# Swap by swap: a nanobody against a DUF1398 family protein

The target is a DUF1398 family protein from Flavobacterium muglaense: MFTLEQIKQAYDKVKTETDFTIYINELIALGIKGYDSMVADGRVVYYSNTDYEVSTDKKYDLLAIAPTANKERFIEYLVMHEGGQSDYFTFCEQAAQCGIYKWRIDITEMTCTYITKDGDALIIEKIN

The starting binder is a nanobody of 112 residues: EVQLVESGGGLVQAGGSLRLSCVASGISKLSDFLAWYRQPPGNERDWVATILDEDTYYADSVKGRFTVSRDNAKNTLYLQMNSLEPEDTATYYCWDVGNKIWGQGTLVTVSS

In silico complex, binder last:
């Protein structure tokens, strides 16, 4: 069973953006299939192909998730964030305002999926 | 090595049109997630338009005047700019969001 300490050790090996492959390979070696970043409180939930999961602590005070998704507005925020125009917390606030419940990194498919409160996949982004 | 190359910028009078192109140089293919940004003189970069797969999205200031599109066979992203206004004067950048590669920019100047 993988632990938060093992995940932290894998993360600490990342030195540049080119090291993301190293991080992913370490997660695979731990049996991790992916992880969910929870918008409301910043927890990250690492999951496997079994029922086993482990969650980090909350990173910030609870954000209210908008009841209705706004895909057009979220695309604007996402493009701006990936272009370096917002920090992580600001992006989480913007995602919450647009109805984003979580985003999921799937290591097998190499995708990042932005998911609403209803479980809908609003945006699927390929990870390169 | 891998770089996005914009073209089609230049001087145009208000009310005119321009078509910008962005092609990947080297061996890279454009991703499914592409955007146009612009940087007016002395200002920060502003988002202009996005294409994600087949869906397009636009900033309010350009809706109805600009059209983003792509040609996968030519590995090229386009921005058709109509009804240009002096406020559209900027250096225009393509941004391959999926591959995290910026273009070098092409200057568009709209005179009154």
């Amino acid at each position: 069973m993988f632990t938060l300490e093992q995940i932290k050790q894998a993360y600490d090996k990342v030195k540049t953006e080119t090291d993301f492959t190293i991080y992913i390979n370490e997660l695979i070696a731990l049996g991790i299939k992916g992880y969910d970043s929870m918008v409301a409180d910043g927890r990250v939930v690492y999951y496997s192909n079994t029922d086993y999961e482990v969650s980090t602590d909350k990173k910030y005070d609870l954000l209210a998730i908008a009841p209705t998704a706004n895909k057009e507005r979220f695309i604007e925020y996402l493009v701006m964030h990936e272009g370096g125009q917002s920090d992580y917390f600001t992006f989480c606030e913007q995602a919450a305002q647009c109805g984003i419940y979580k985003w999921r990194i799937d290591i097998t498919e190499m995708t990042c999926t932005y998911i609403t409160k209803d479980g809908d996949a609003l945006i699927i982004e390929k990870i390169n | 090595e891998v770089q996005l190359v914009e073209s089609g910028g230049g001087l145009v009078q208000a009310g005119g049109s321009l078509r910008l192109s962005c092609v990947a140089s080297g061996i890279s293919k454009l991703s499914d997630f592409l955007a146009w940004y612009r940087q007016p003189p002395g200002n920060e970069r502003d988002w202009v338009a996005t294409i994600l797969d087949e869906d397009t999205y636009y900033a309010d200031s350009v809706k109805g005047r600009f059209t983003v599109s792509r040609d996968n066979a030519k590995n090229t992203l386009y921005l058709q700019m109509n009804s240009l206004e002096p406020e559209d004067t900027a250096t225009y950048y393509c941004w391959d969001v999926g591959n995290k590669i910026w273009g070098q920019g092409t200057l568009v100047t709209v005179s009154s």

The target site is largely helical. Its hydrophobic residues Ile75, Leu78 and Val79 lie between charged Lys71 and Glu72 at one end and Glu82 at the other. A strand contributes Glu125 and Lys126, and loops add Gln85 and Asn128.

The nanobody meets this surface with its three binding loops, CDR1 to CDR3, and with part of its framework. Residues are numbered sequentially along each chain, not by an antibody scheme. All structures and changes in binding described here are computed, not measured.

## Round 1: Y57V+V97W

The Y57V+V97W variant is predicted to be a far worse binder than the starting design. Beforehand, the binder's Tyr57 in CDR2 lies against target Glu72 and Ile75, and its Val97 in CDR3 rests on target Glu82. With one side chain shrunk and the other enlarged, the nanobody cannot be placed reliably, and neither swap can be blamed alone. Both are dropped.

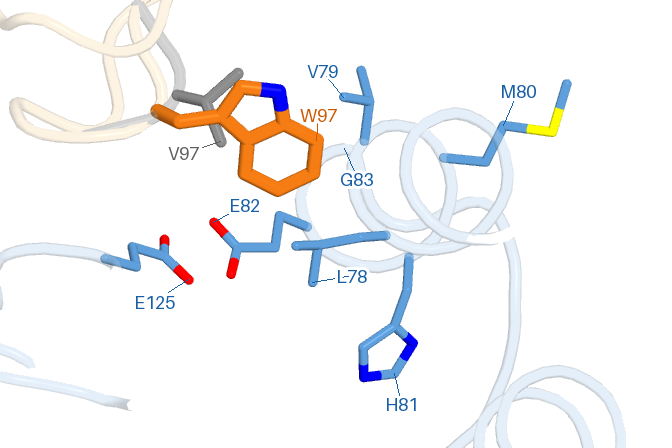
V97W is laid onto the earlier pose near target Leu78, Val79, Glu82 and Glu125, with the old side chain gray, the new one orange and target residues blue. Only one of the repeated predictions is pictured each time, with dashes for its possible hydrogen bonds; the description keeps to bonds found in a majority of the models.

## Round 2: G98T

Predicted binding after G98T is stronger. In CDR3, Gly98 makes a backbone hydrogen bond to target Asn128, whereas Thr98 leans on target Lys126. Lysine has a long hydrocarbon stem beneath its charge, and a short side chain may find useful packing there that glycine cannot. Thr98 is carried forward.

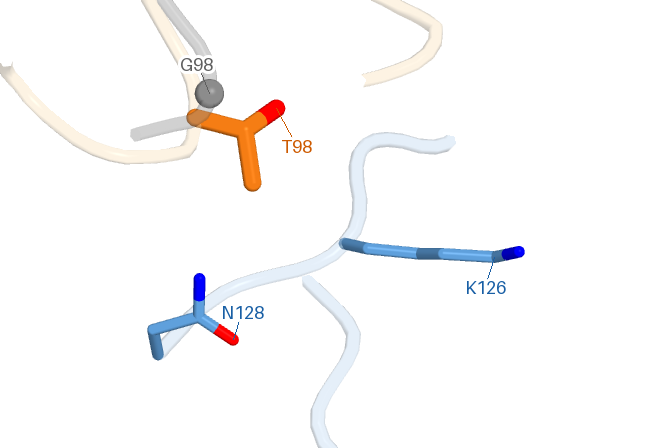
G98T is shown with target Lys126 and Asn128.

## Round 3: K100N

Judged against the best design so far, K100N makes little difference to predicted binding. Lys100 in CDR3 forms a salt bridge with target Glu82, while Asn100 finds no lasting partner. The binder's Tyr37 also loses its hydrogen bond to the backbone of target Met80. The bridge seems dispensable, perhaps because water serves these charges nearly as well. Lys100 stays.

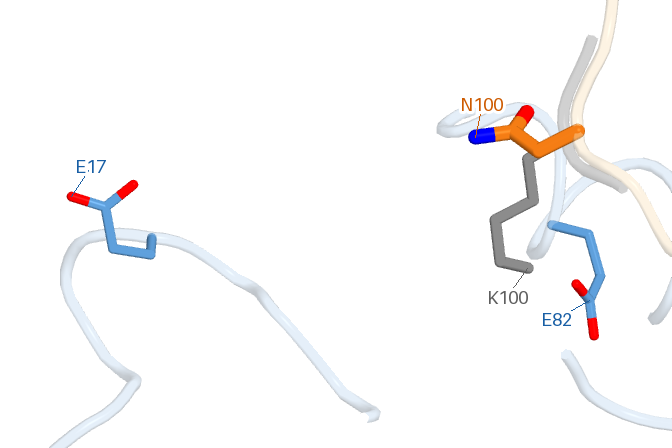
K100N is shown with target Glu17 and Glu82.

## Round 4: T50R

With T50R, the nanobody is expected to grip the target far less well. Thr50 in CDR2 sits against target Ile75 and Val79, and the arginine variant has no dependable modelled position. A long, charged side chain probably fits poorly over this hydrophobic patch. The swap is dropped.

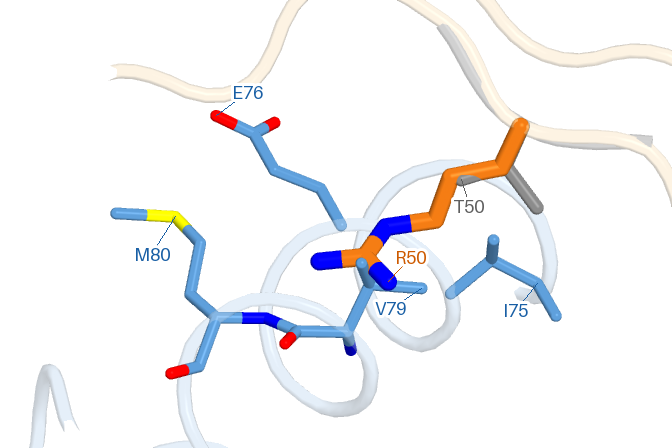
T50R is laid onto the earlier pose beside target Ile75, Glu76, Val79 and Met80.

## Round 5: Y57W

The computed verdict on Y57W is that it strongly destabilizes binding. Trp57 keeps tyrosine's contacts with target Glu72 and Ile75 and also reaches Lys71. Elsewhere, binder Phe33 gains target Ile75, but binder Trp47 leaves target Val79 and binder Thr98 leaves target Lys126. The larger ring may shift the whole nanobody, so that local gains cost contacts farther away. Tyr57 stays.

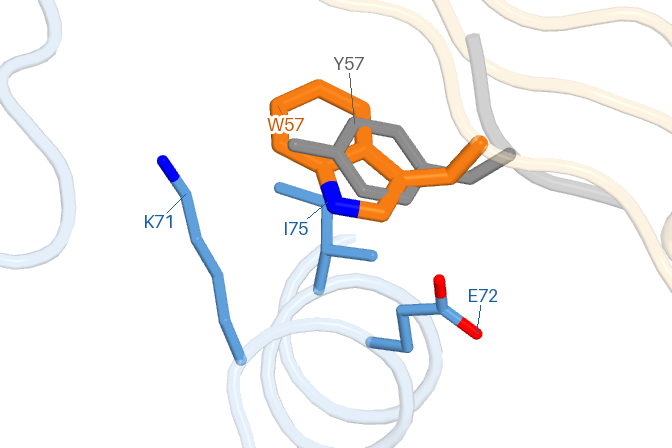
Y57W is shown with target Lys71, Glu72 and Ile75.

## Round 6: Y57R

The Y57R variant is modelled as a far worse binder than the best design so far. Tyrosine's packing against target Glu72 and Ile75 gives way to a complex too uncertain to interpret. Arginine could in principle pair with the glutamate, but it is probably a poor cover for the isoleucine. The swap is discarded.

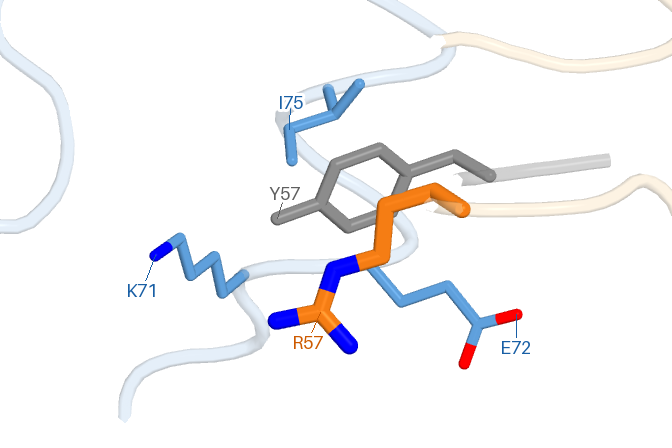
Y57R is shown with target Lys71, Glu72 and Ile75.

## Round 7: Y57I

Binding after Y57I is predicted to be stronger. Ile57 retains target Glu72 and Ile75 and adds Glu76, while binder Leu52 settles against target Ile75 and Ile123. The framework gives something up: Tyr37 loses its packing on target Val79 and its bond to the Met80 backbone, and binder Arg45 loses its backbone bond to target Gln85. A compact aliphatic side chain may let CDR2 seat well enough to outweigh those losses. Ile57 is carried forward.

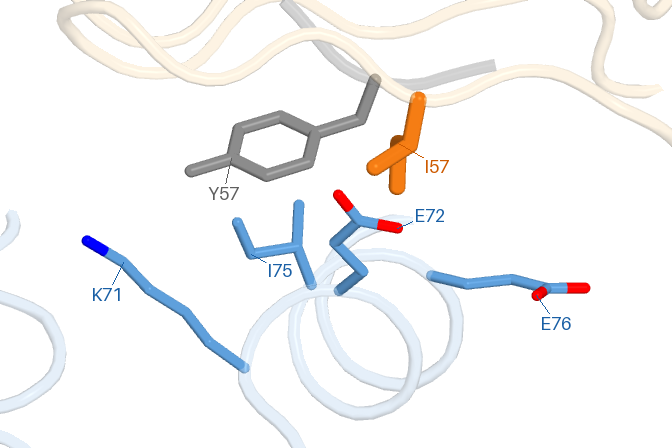
Y57I is shown with target Lys71, Glu72, Ile75 and Glu76.

## Round 8: T50L

Against the best design so far, T50L greatly diminishes predicted binding. Binder Thr50 now only grazes target Ile75 and Val79, and leucine presses on both as well as Glu76. However, framework Trp47 loses target Val79 and Met80, and framework Tyr37 loses a hydrogen bond to target Gln85. Leucine may act as a wedge, gaining contact while lifting its neighbours away. Thr50 stays.

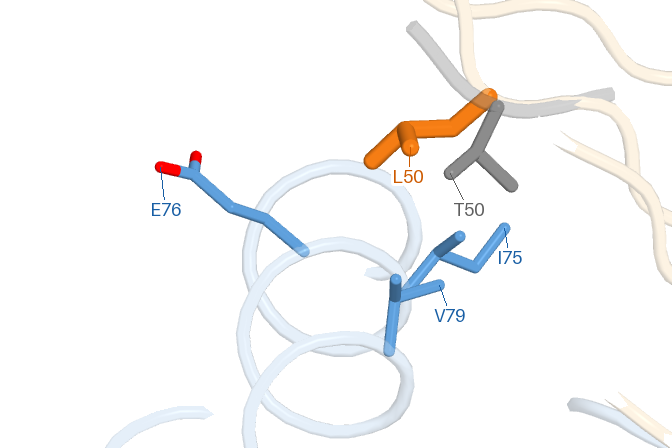
T50L is shown with target Ile75, Glu76 and Val79.

## Round 9: T50V+D55T

With T50V+D55T, the nanobody is predicted to grip the target better. Val50 rests against target Ile75 and Val79, which threonine only brushes. Valine has nearly threonine's shape, with a methyl replacing the hydroxyl, so it plausibly suits the patch without crowding it. Also in CDR2, Thr55 keeps aspartate's contact with target Ile75 but gives up the salt bridge to Lys71. The contributions cannot be separated, and both swaps are carried forward.

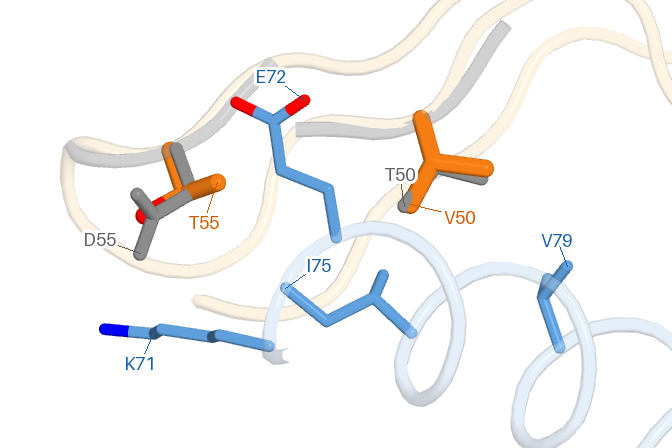
T50V and D55T are shown with target Lys71, Glu72, Ile75 and Val79.

## Round 10: F33N

F33N is computed to be strongly destabilizing for binding. Phe33 in CDR1 spans target Leu78, Val79 and Glu125, whereas Asn33 scarcely reaches even the glutamate. Binder Trp47 and Trp95 both lose target Val79. New contacts appear, including a salt bridge from binder Asp53 to target Lys71, but they apparently cannot replace a broad nonpolar ring over the helix. Phe33 stays.

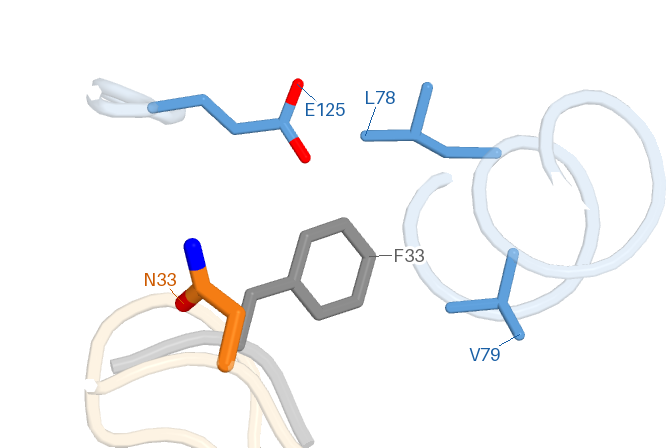
F33N is shown with target Leu78, Val79 and Glu125.

## Round 11: F33I+N99Y

In the prediction, F33I+N99Y looks like a far worse binder than the best design so far. It replaces both the ring covering target Leu78, Val79 and Glu125 and the CDR3 asparagine that hydrogen-bonds to target Asn128. No trustworthy arrangement of the complex emerges, so contacts cannot show which change does the damage. Neither is kept.

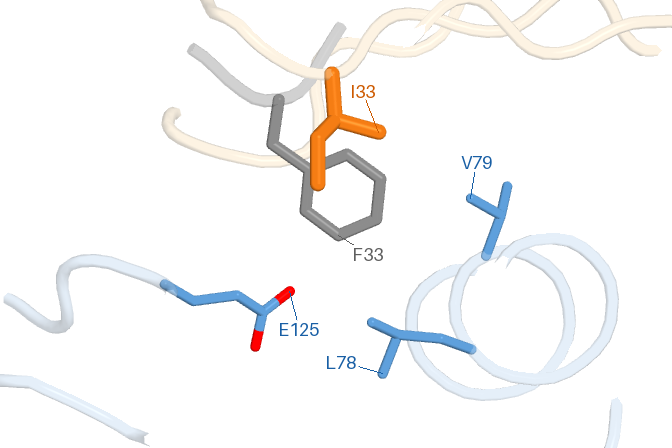
F33I is shown with target Leu78, Val79 and Glu125.

## Round 12: I57Y+T98G

Modelled binding after I57Y+T98G is much weaker. Both swaps restore starting residues. Tyr57 touches target Glu72 and Ile75 but misses Glu76, Gly98 only skims target Lys126, and binder Thr55 comes off target Ile75. This agrees with rounds 2 and 7, where each forward swap helps separately. Ile57 and Thr98 stay.

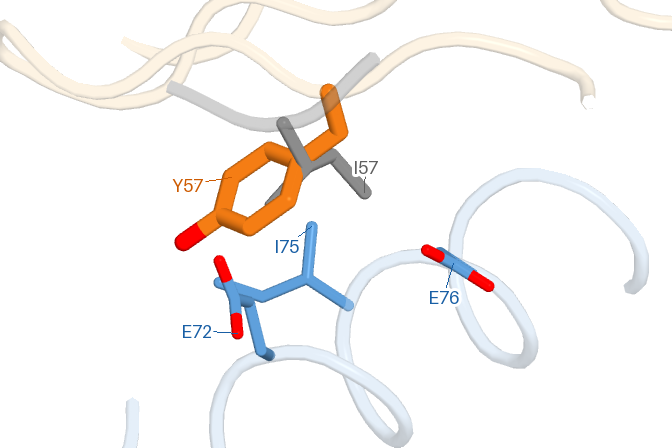
I57Y is shown with target Glu72, Ile75 and Glu76.

## Round 13: S28T

Compared with the best design so far, S28T leaves predicted binding about the same. Neither serine nor threonine at this CDR1 position stays in contact with the target, so the extra methyl presumably has little to act on. Ser28 is retained.

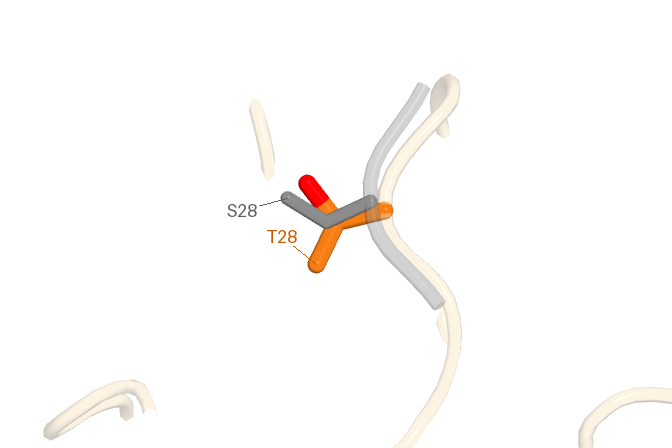
S28T is shown with no target residue close enough to draw.

## Round 14: F33Y+T55Y

With F33Y+T55Y, the expected grip on the target is worse. Tyr33 keeps target Leu78 and Glu125 and adds Glu82, but trades packing on Val79 for a hydrogen bond to its backbone. Tyr55 keeps target Ile75 and adds packing and a hydrogen bond with Lys71. Binder Trp95 also loses target Val79. Poorer nonpolar cover of that valine may outweigh the new bonds, though neither swap is tested alone. Both are dropped.

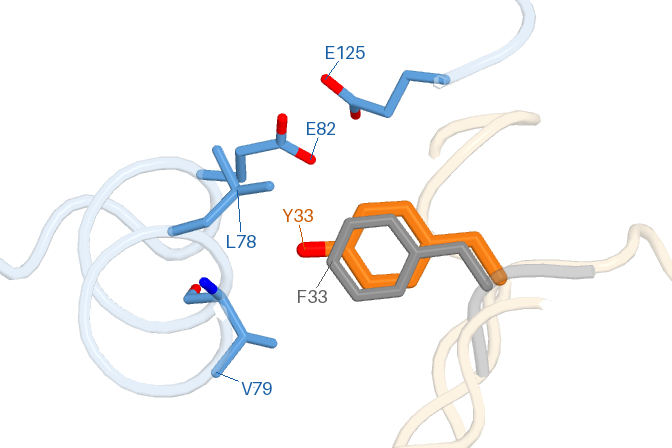
F33Y is shown with target Leu78, Val79, Glu82 and Glu125.

## Round 15: T98L

The predicted effect of T98L is to destabilize binding. Where Thr98 lies against target Lys126, Leu98 makes only glancing contact with it and with Glu125. Binder Phe33 loses target Glu125 too. Since threonine fares better than both glycine and leucine, this spot seems to suit a small, branched side chain. Thr98 stays.

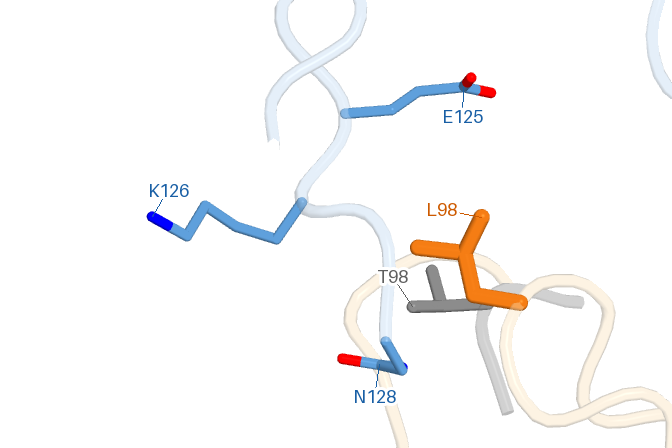
T98L is shown with target Glu125, Lys126 and Asn128.

## Round 16: V97R+K100Y

The V97R+K100Y variant is predicted to bind far worse than the best design so far. Val97 rests only on target Glu82, while Arg97 forms salt bridges with target Glu82 and Glu125, touches Leu78 and hydrogen-bonds to Tyr114. Tyr100 bonds to target Glu82, which Lys100 now hardly reaches, and lies against target Glu17.

Meanwhile, binder Tyr37, Thr55 and Trp95 lose their respective contacts with target Gln85, Ile75 and Val79. Those losses, plus the cost of stripping water from charged groups, may explain why so rich a network fares poorly. Neither swap is kept.

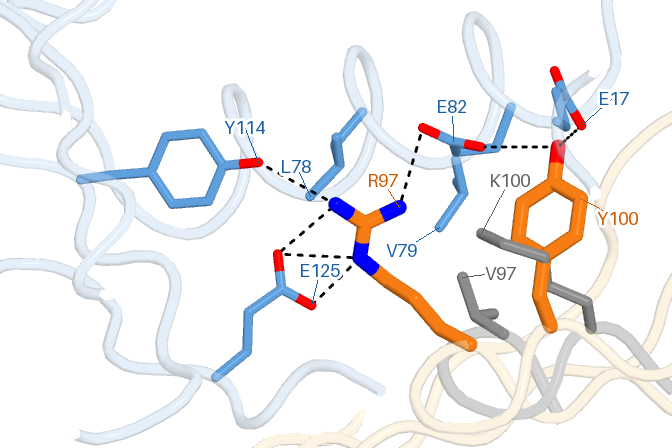
V97R and K100Y are shown with target Glu17, Leu78, Val79, Glu82, Tyr114 and Glu125.

## Round 17: V50L+D53E

Computed binding after V50L+D53E is much weaker. Leu50 touches target Ile75 and Val79 just as valine does, and binder Phe33 gains target Ile75. In CDR2, Glu53 loses aspartate's faint contact with target Ile124. These contacts do not explain so large a drop, although round 8 makes leucine's bulk a reasonable suspect. Both swaps are dropped.

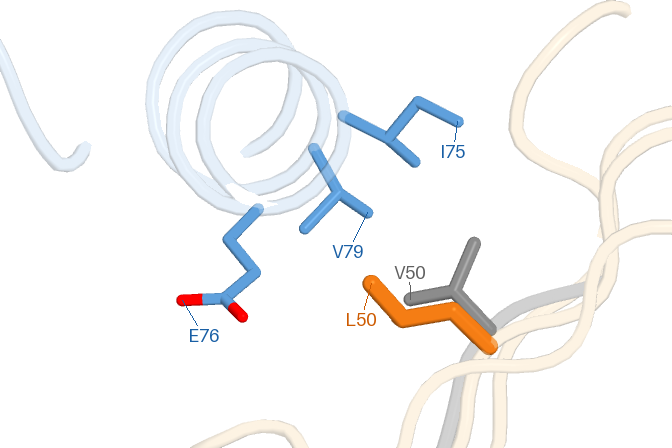
V50L is shown with target Ile75, Glu76 and Val79.

## Round 18: I57L

Judged against the best design so far, I57L brings essentially no change in predicted binding. Leu57 keeps target Glu72 and Ile75 but loses Glu76. That last contact therefore seems to matter less than having an aliphatic side chain of this size. Ile57 is retained.

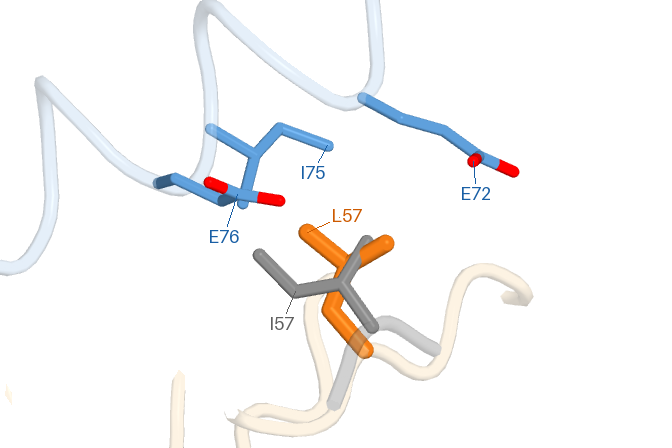
I57L is shown with target Glu72, Ile75 and Glu76.

## The final design: T50V+D55T+Y57I+G98T

The best design overall is: EVQLVESGGGLVQAGGSLRLSCVASGISKLSDFLAWYRQPPGNERDWVAVILDETTIYADSVKGRFTVSRDNAKNTLYLQMNSLEPEDTATYYCWDVTNKIWGQGTLVTVSS

It is predicted to bind far better than the start, and its interface is modelled with confidence.

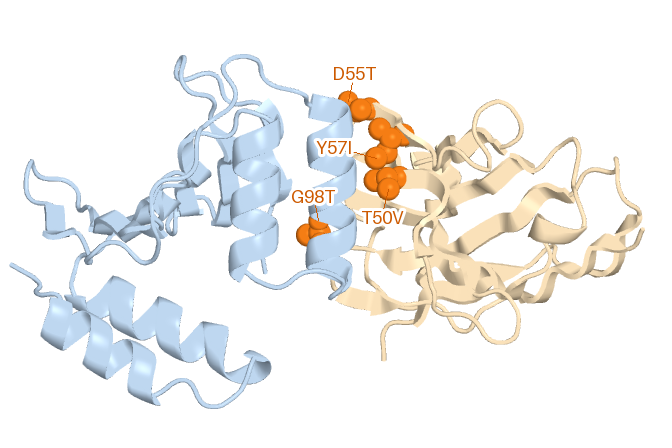
The whole final complex is shown with the target pale blue, the binder pale orange and the side chains that differ from the start as orange spheres.

## What this target wants

The predictions favor closely fitted nonpolar cover over target Ile75, Leu78 and Val79. On the binder, that means phenylalanine at 33, a side chain as small as valine at 50, and isoleucine or leucine at 57, supported by Trp47, Leu52 and Trp95. Val50 is favored together with Thr55, and their separate worth is unknown.

Around that core, the predictions favor threonine at binder position 98, against target Lys126. The final model also places binder Val97 on target Glu82, with hydrogen bonds from binder Tyr37 and Asp46 to target Gln85 and from binder Asn99 to target Asn128, though none of these is tested alone. Salt bridges from binder positions 55 and 100 appear dispensable.

The predictions disfavor leucine or arginine at binder position 50, aromatic rings or arginine at 57, asparagine at 33, and glycine or leucine at 98. Extra bulk tends to fare poorly even when it adds contacts, particularly when neighbouring binder residues lose their seat on the target's hydrophobic patch.